The target is a bacterial protein annotated as a DNA breaking-rejoining protein. The binding site spans strands, loops and short helices, with both hydrophobic and polar side chains. The binder is a nanobody, numbered sequentially rather than by an antibody scheme, and all mutations are in it. Every structure and change in binding here comes from computer prediction, not experiment.

Target sequence: MTRLFLSLVAALLAANTVLADDIRTERVRFHKGASSATVEGRIRGYESVDYLLGAREGQLMNVSMATDNRSNYFNVIAPGKTNEAMFIGSISGNQFEGTLPASGDYKIRVYLMRNAARRDEAAKYRLEMIVN

Starting nanobody, the first working design: QVQLVETGGGSVQAGDSLTLSCAASERISSFAALGWYRQVPGKEREPVAALYVSSGYTNYADSVEGRFTISRDNAKNTMYLRMSSLKPEDTAVYYCAAASRPPSPGDETYWGQGTQVTVSS

In silico complex, binder last:
């Protein structure tokens, strides 16, 4: 009798801790000889995904996103930056074109605006990335 | 609690200039980016102009580049959209916007109530 009650308590505690810290990082890799890649993904609530994209200073980067949620955007964060984005989708839209200021790993951070995240909304998106 | 209030909208003729103002209830220097959107009835809002606060970088929609200029005055706590060579296609409700400074993903973006711009041919 006592074993059943302990199992229920443990399961409830485990479920609560998983959702609080779910931030994913995914490396973008081009097919051999390609300069572009496409990723499909999903996020919900406060989830975010950092797509790591290696590039060199002076290259032209294009990033675009199609999504089923109007509150779903992306930011571009240059190598070595933690809190400063060079592109903020919620102000500039879901299309970025820019000449890159540094060599290294760029973070393309996909997220939901906080009002949509608080409502536990979801987004399904398609992200196209081009580096020339 | 951030409040953004647009002023300066109105009716003008094609080729005229118009400057929109957006007064903020918080210091505009504390945001990550400032921007303007517009919406034509029956269409989605579209970005028009953006100003990135730390870098000073600006960008514009292709349809307005060379004609519109985003700027700010930190002392007056106001951002501006200077619109020149206006076309009937620029007729829309214009919204100012501001994005909070991260430290976290999912930045908060605040919007004004909008101001009507009408351009007659």
């Amino acid at each position: 009798m006592t074993r059943l009650f302990l199992s229920l308590v443990a399961a409830l505690l485990a479920a609560n801790t998983v959702l609080a810290d779910d931030i994913r990082t995914e490396r973008v890799r081009f097919h051999k000889g390609a300069s572009s890649a496409t990723v499909e993904g999903r996020i919900r609530g406060y989830e975010s995904v950092d797509y790591l994209l290696g590039a060199r200073e002076g290259q032209l980067m294009n990033v675009s996103m199609a999504t089923d949620n109007r509150s779903n955007y992306f930011n571009v964060i240059a190598p070595g930056k933690t809190n400063e984005a060079m592109f903020i989708g919620s102000i500039s839209g879901n299309q970025f074109e820019g000449t890159l200021p540094a060599s290294g790993d760029y973070k393309i951070r996909v997220y939901l605006m906080r009002n949509a995240a608080r409502r536990d909304e979801a987004a399904k998106y398609r992200l196209e990335m081009i580096v020339n | 609690q951030v409040q953004l209030v647009e002023t300066g909208g109105g009716s003008v003729q094609a080729g005229d200039s118009l400057t929109l103002s957006c007064a903020a209830s918080e210091r505009i220097s504390s945001f990550a980016a400032l921007g303007w959107y517009r919406q034509v009835p029956g269409k989605e809002r579209e970005p028009v102009a953006a100003l990135y606060v730390s870098s000073g970088y600006t960008n514009y929609a292709d349809s307005v580049e060379g004609r519109f200029t985003i700027s700010r005055d930190n002392a007056k706590n106001t951002m501006y959209l200077r619109m020149s060579s206006l076309k009937p296609e620029d007729t829309a409700v214009y919204y100012c916007a501001a994005a909070s400074r991260p430290p976290s993903p999912g930045d908060e973006t605040y919007w004004g109530q909008g101001t009507q711009v009408t351009v007659s041919s």

## Round 1

Q: Binder Ser54, in CDR2, grazes target Glu84. What does p.Ser54Asn do?

A: Predicted affinity holds about level, and the working design stays. Asparagine also only grazes Glu84, while binder Glu108 loses its salt bridge to target Arg118.

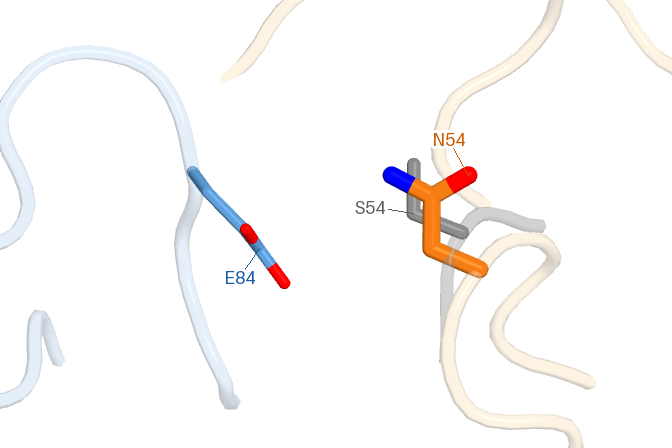
p.Ser54Asn beside target Glu84, with the old side chain gray, the new one orange and the target blue. Dashes in these pictures mark polar contacts in a single prediction; the text follows the consensus of the predictions, so the two can differ.

## Round 2

Q: Binder Tyr52 (CDR2) rests on target Phe87 and Ile88, hydrogen-bonding to Ser92 and the Ile88 backbone. Binder Thr109 (CDR3) touches and hydrogen-bonds to target Ser90. What about p.Tyr52Leu with p.Thr109Val?

A: The pair is predicted to weaken binding greatly and is dropped. No reliable complex emerges. Both positions lose a hydroxyl, and either loss could matter.

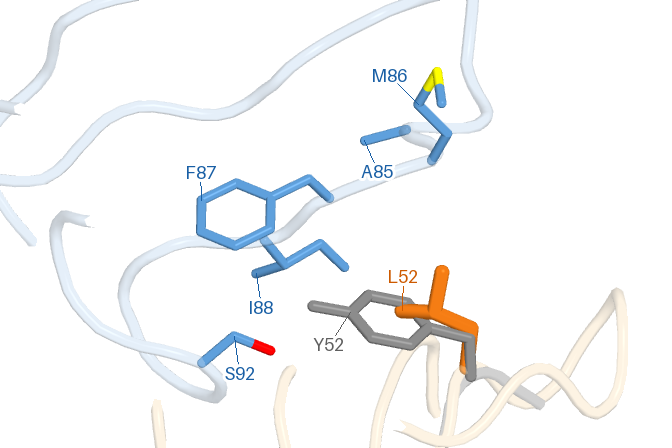
p.Tyr52Leu, overlaid on the earlier pose, near target Phe87, Ile88 and Ser92.

## Round 3

Q: With the same contacts at stake, how do the polar replacements p.Tyr52Asp and p.Thr109Ser fare?

A: The variant ranks far lower, has no trustworthy pose and is discarded. Serine keeps a hydroxyl, so the likelier problem is swapping a ring for a short, charged side chain on a hydrophobic surface.

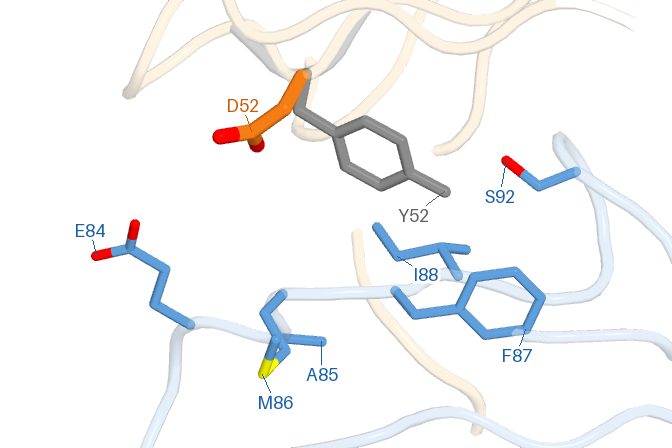
p.Tyr52Asp, overlaid on the earlier pose, near target Phe87, Ile88 and Ser92.

## Round 4

Q: Binder Ala32 and Asp107 graze target Ile88, Asp107 also brushing other neighbors. Binder Gly106's backbone hydrogen-bonds to target Arg114, and Thr109 bonds to target Ser90. What follows from p.Ala32Leu, p.Gly106Trp, p.Asp107Val and p.Thr109Leu?

A: Predicted affinity falls, so none is kept. On the target, Leu32 meets Glu84 and Ile88, Trp106 meets Tyr46 and Arg114, Val107 meets Ile88, and Leu109 meets Ser90 and Ile91. This packing may not repay the hydrogen bonds lost at binder positions 106 and 109.

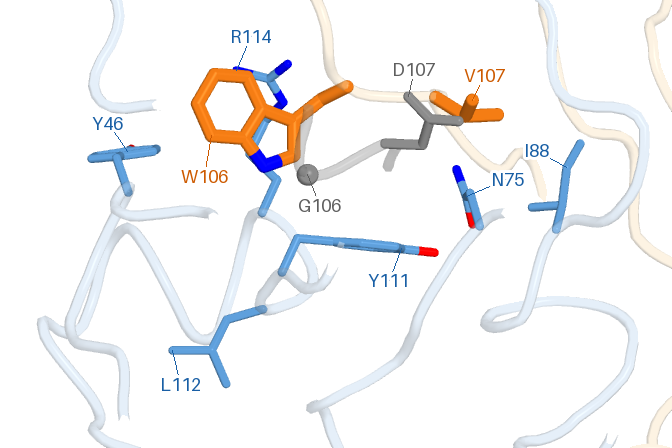
p.Gly106Trp and p.Asp107Val with target Tyr46, Ile88 and Arg114.

## Round 5

Q: Binder Pro105, in CDR3, lies against target Ser48 and Arg109. How does p.Pro105Ile compare?

A: It ranks about the same and is not adopted. Isoleucine touches target Asp21 and Ile23 instead, apparently an even trade.

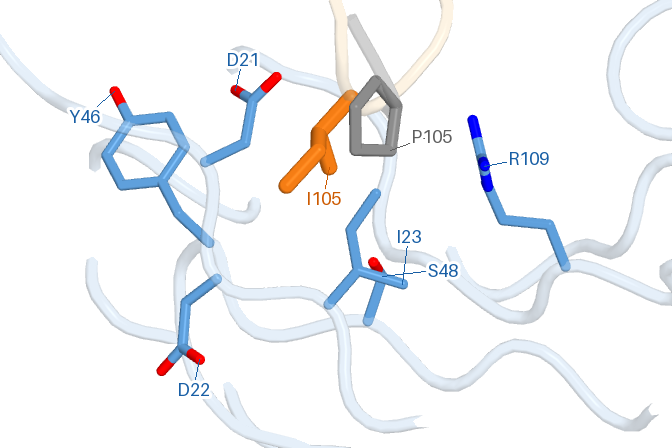
p.Pro105Ile among target Asp21, Ile23, Ser48 and Arg109.

## Round 6

Q: Binder Gly35 brushes target Ile91 and Ser54 brushes target Glu84, while binder Tyr52 and Gly106 make the hydrogen bonds described above. What do p.Gly35Val, p.Tyr52Phe, p.Ser54Ala and p.Gly106Glu do?

A: They give a far poorer predicted binder with no dependable pose, and are dropped. Losing the tyrosine hydroxyl or crowding target Ile91 could each contribute.

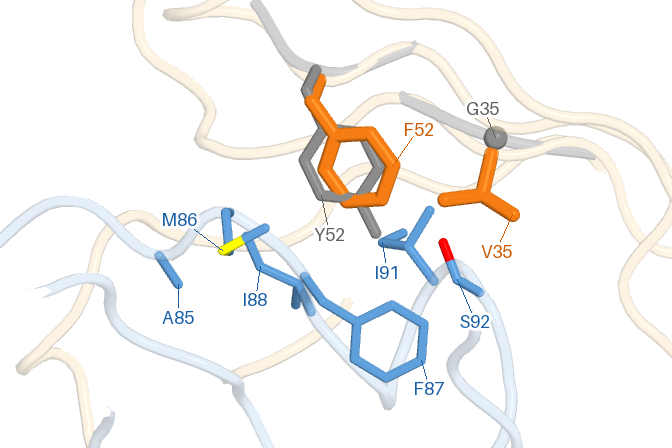
p.Tyr52Phe and p.Gly35Val, overlaid on the earlier pose, near target Ile88, Ile91 and Ser92.

## Round 7

Q: Binder Ser54, Pro103 and Asp107 touch the target only lightly, and Pro105 lies on target Ser48 and Arg109. What about p.Ser54Asn, p.Pro103Tyr, p.Pro105His and p.Asp107Tyr?

A: Predicted affinity rises, and this becomes the working design. Asn54 hydrogen-bonds to target Glu84, Tyr103 lies on target Tyr46, Met113 and Arg114, and His105 meets target Ile23. Tyr107 covers target Ala85 and Ile88 and bonds to the Ala85 backbone, while binder Asn59 gains a bond to target Ser92. Since p.Ser54Asn alone was neutral, the new CDR3 rings probably contribute.

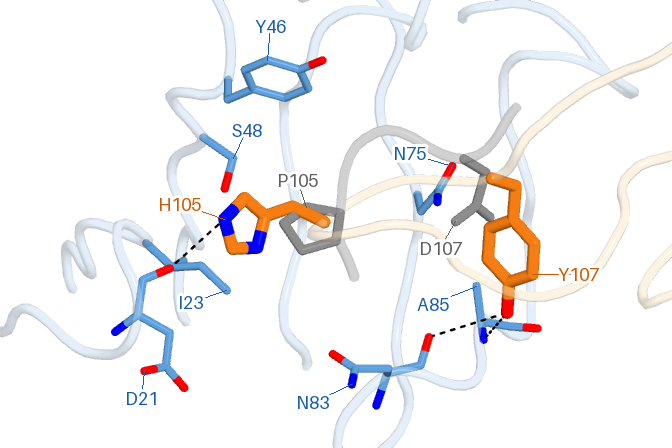
p.Pro105His and p.Asp107Tyr with target Ile23, Ser48 and Ala85.

## Round 8

Q: Binder Leu34 and Gly35, in CDR1, just reach target Ile91. How do p.Leu34Phe and p.Gly35Asp fare?

A: The design ranks far lower, lacks a credible pose and is set aside. Bulk or charge beside this hydrophobic residue may disturb the fit or the nanobody's own fold.

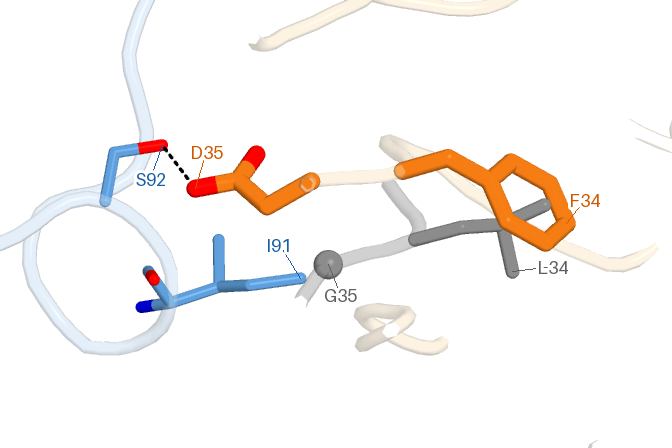
p.Gly35Asp and p.Leu34Phe near target Ile91 and Ser92.

## Round 9

Q: Binder His105 touches target Ile23, Gly106 grazes target Asn75 and Tyr111, Glu108 forms a salt bridge with target Arg114, and Thr109 bonds to target Ser90. What comes of p.His105Arg, p.Gly106Met, p.Glu108Gln and p.Thr109Tyr?

A: The set is predicted to weaken binding and is not kept. Arg105 adds hydrogen bonds, Met106 meets target Tyr46 and Arg114, and Tyr109 packs more widely while still bonding to Ser90. Neutral Gln108 cannot form the salt bridge, which is one plausible cost.

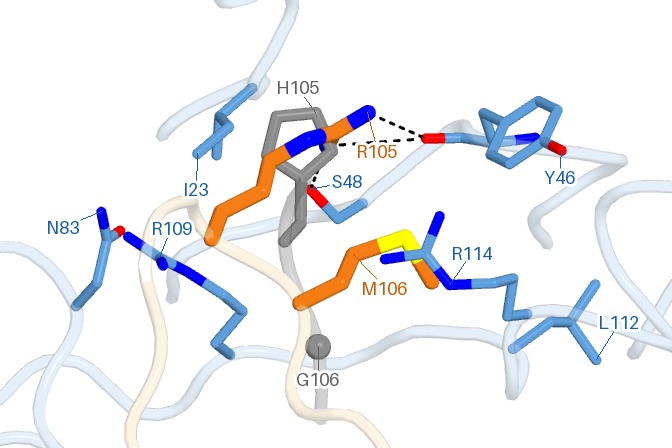
p.His105Arg and p.Gly106Met with target Ile23, Tyr46, Ser48 and Arg114.

## Round 10

Q: Binder Tyr103 lies on target Tyr46, Met113 and Arg114 and hydrogen-bonds to the Leu112 and Arg114 backbone. What does p.Tyr103Gln do?

A: Predicted affinity barely moves, and tyrosine stays. Glutamine makes no lasting target contact, so the ring's contacts appear dispensable, however extensive they look.

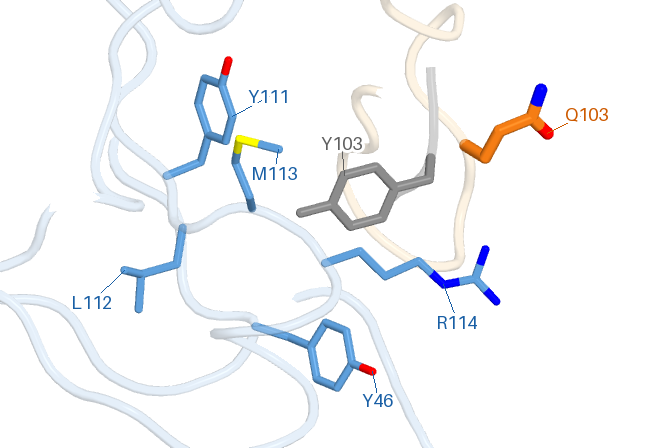
p.Tyr103Gln near target Tyr46, Met113 and Arg114.

## Round 11

Q: Binder Ala97, at the base of CDR3, grazes target Ile91. What about p.Ala97Val?

A: It is a better predicted binder and becomes the working design. Valine presses against Ile91, its extra methyl groups probably filling a hydrophobic gap. The gain comes despite binder Asn54 losing its bond to target Glu84.

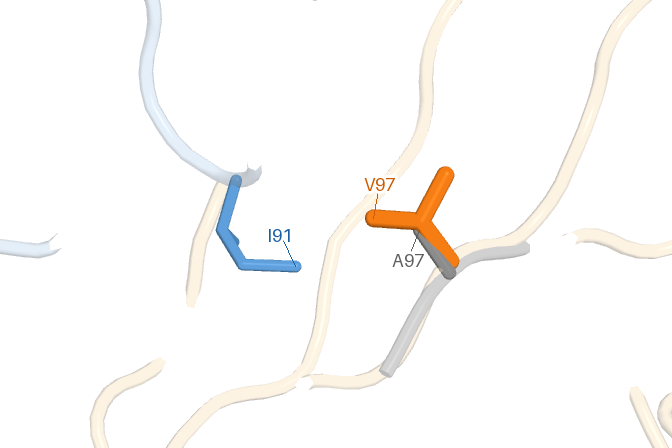
p.Ala97Val beside target Ile91.

## Round 12

Q: Binder Tyr57, in CDR2, hydrogen-bonds to the backbone of target Glu97. How does p.Tyr57Arg compare?

A: Predicted affinity falls sharply, so tyrosine stays. Arginine bonds to the target Met86 backbone instead, and binder Asn59 loses target Ser92. A flexible, charged chain may suit this largely hydrophobic patch less than a ring does.

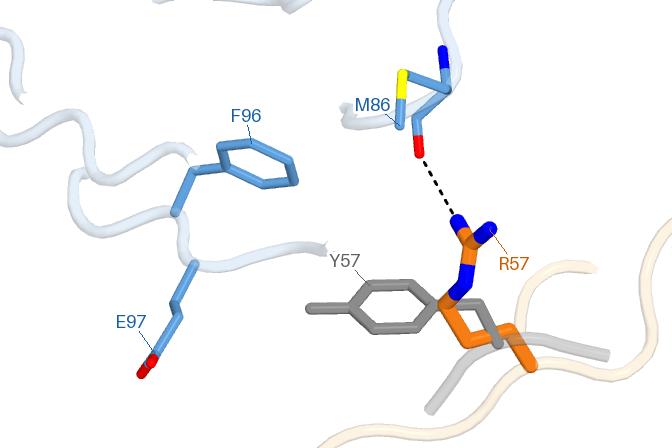
p.Tyr57Arg with target Met86, Phe96 and Glu97.

## Round 13

Q: Binder Tyr52 now covers target Met86, Phe87 and Ile88, still bonding to Ser92 and the Ile88 backbone. What does p.Tyr52Phe do alone?

A: It is predicted to weaken binding greatly and is dropped. Phenylalanine keeps the packing but loses the hydrogen bonds. Only the hydroxyl differs, so it appears to be a key anchor, consistent with rounds 2, 3 and 6.

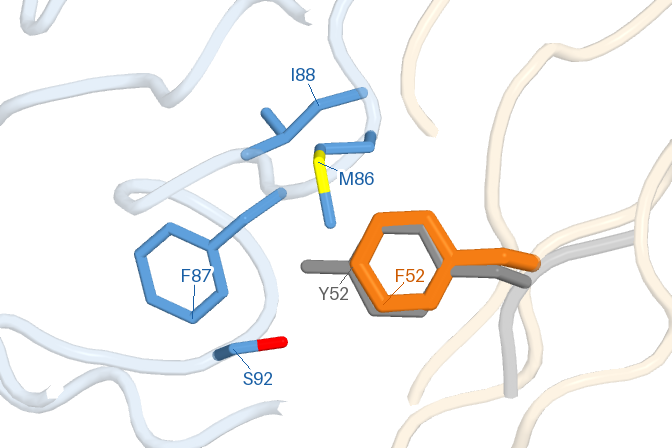
p.Tyr52Phe with target Met86, Phe87, Ile88 and Ser92.

## Round 14

Q: Binder Leu34 and Gly35 brush target Ile91, Asn54 brushes target Glu84, and Asn59 hydrogen-bonds to target Ser92. What follows from p.Leu34Val, p.Gly35Ala, p.Asn54Thr and p.Asn59Leu?

A: The variant ranks far lower and is discarded. Ala35 meets Ile91 and Leu59 meets target Phe87, but the bond from position 59 is gone. Binder Tyr37 also shifts its backbone partner from target Ser90 to Ile91, suggesting a disturbed fit.

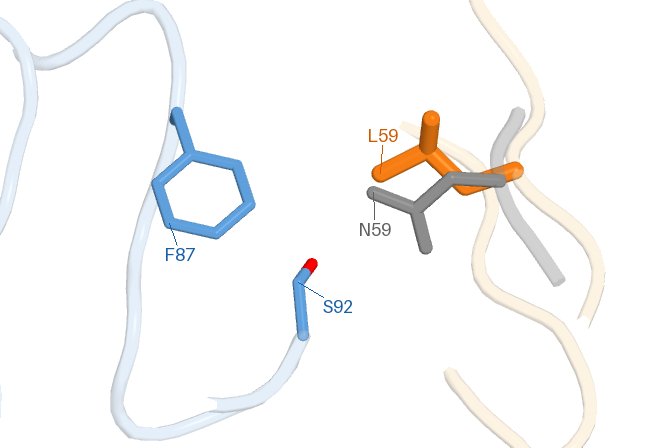
p.Asn59Leu with target Phe87 and Ser92.

## Round 15

Q: Binder Gly35 and Val97 border target Ile91, Tyr52 packs and bonds as before, and Tyr107 covers target Ala85 and Ile88. What about p.Gly35Ser, p.Tyr52Gly, p.Val97Thr and p.Tyr107Ser?

A: This is a far poorer predicted binder, with no reliable pose, and is not kept. Removing Tyr52 could suffice, though another ring and a hydrophobic contact go with it.

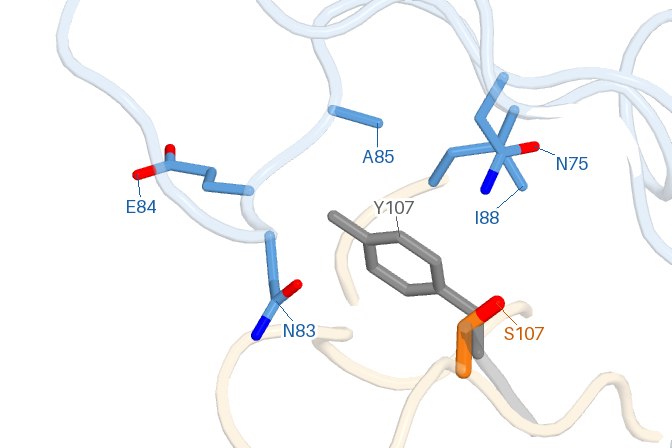
p.Tyr107Ser, overlaid on the earlier pose, near target Ala85 and Ile88.

## Round 16

Q: Binder Ser29 has no lasting target contact, and Tyr57 bonds to the target Glu97 backbone. How do p.Ser29Asp and p.Tyr57Trp fare?

A: They are predicted to strengthen binding, and both enter the working design. Asp29 stays clear of the target, while Trp57 trades the hydrogen bond for packing against target Phe87 and Phe96. That aromatic contact is the likelier cause, though neither mutation is tested alone.

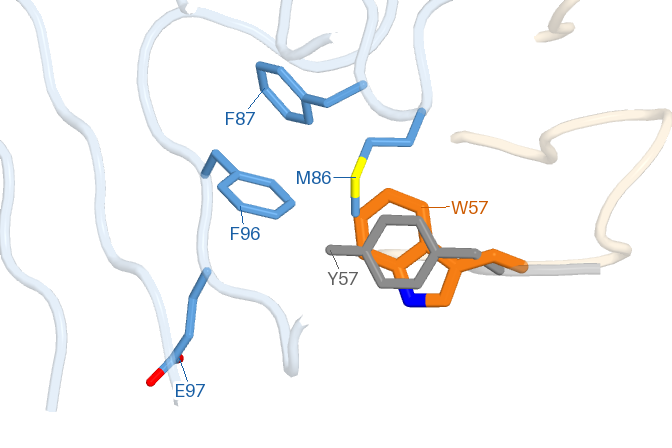
p.Tyr57Trp with target Phe87, Phe96 and Glu97.

## Round 17

Q: Binder Ala32, Asn54 and Ala98 graze target Ile88, Glu84 and Ile91 respectively. Binder His105 touches target Asp21 and Ile23, bonding to Ser48 and the Asp21 backbone. What do p.Ala32Leu, p.Asn54Met, p.Ala98Met and p.His105Arg do?

A: Predicted affinity falls steeply, and the set is dropped. Leu32 meets Ile88, but the methionines add little, and binder Trp57 loses target Phe96. Arg105 shifts toward target Leu19 and Ala20 and sits near target Arg109, where like charges may repel.

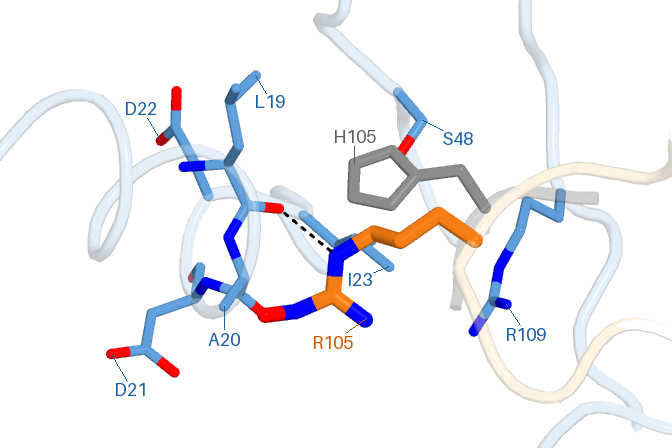
p.His105Arg with target Leu19, Ala20, Ile23 and Arg109.

## Round 18

Q: Binder Ala33 rests on target Ile91, Pro102 on target Asn83 and Glu84, Ser104 grazes Asn83, and Thr109 bonds to target Ser90. What comes of p.Ala33Val, p.Pro102Asn, p.Ser104Ile and p.Thr109Ile?

A: The design ranks far lower and is set aside. Without a dependable pose, contacts cannot explain why, though crowding Ile91, loosening CDR3 or losing the threonine hydroxyl are all possible.

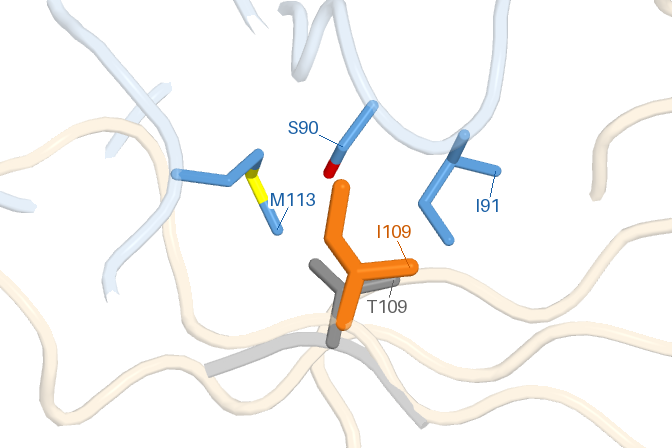
p.Thr109Ile, overlaid on the earlier pose, near target Ser90, Ile91 and Met113.

## What this target wants

The best design is that of round 16, a far better predicted binder than the start, with a confidently modelled interface. It carries p.Ser29Asp, p.Ser54Asn, p.Tyr57Trp, p.Ala97Val, p.Pro103Tyr, p.Pro105His and p.Asp107Tyr.

Final sequence: QVQLVETGGGSVQAGDSLTLSCAASERIDSFAALGWYRQVPGKEREPVAALYVNSGWTNYADSVEGRFTISRDNAKNTMYLRMSSLKPEDTAVYYCVAASRPYSHGYETYWGQGTQVTVSS

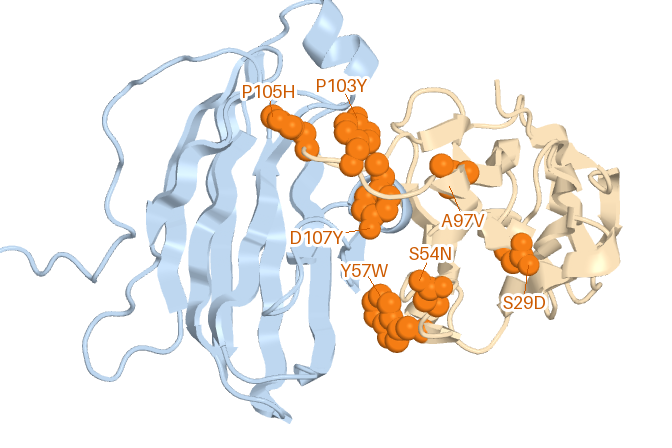
The final complex, with the target pale blue, the binder pale orange and side chains that differ from the start as orange spheres.

The predictions favor a binder that grips the target from Met86 to Ser92. Binder position 52 needs tyrosine, with its ring on target Met86, Phe87 and Ile88 and its hydroxyl available for hydrogen bonds. Target Ile91 suits a snug hydrophobic pocket of binder Ala33, Tyr37, Val97 and Ala99. Binder position 57 favors an aromatic ring by target Phe87 and Phe96.

Around that core, the favored design places binder His105 by target Asp21 and Ser48, and Tyr107 over target Ala85 and Ile88. It keeps hydrogen bonds from binder Asn59 and Thr109 to target Ser92 and Ser90, and salt bridges from binder Glu44 and Glu108 to target Arg70 and Arg114. None of these is isolated as essential, and binder positions 54 and 103 appear more forgiving.

The predictions argue most clearly against replacing binder Tyr52 or putting arginine at position 57. Replacing binder Gly35 or Thr109, or putting arginine at 105, also looks risky, although those changes appear only in combinations.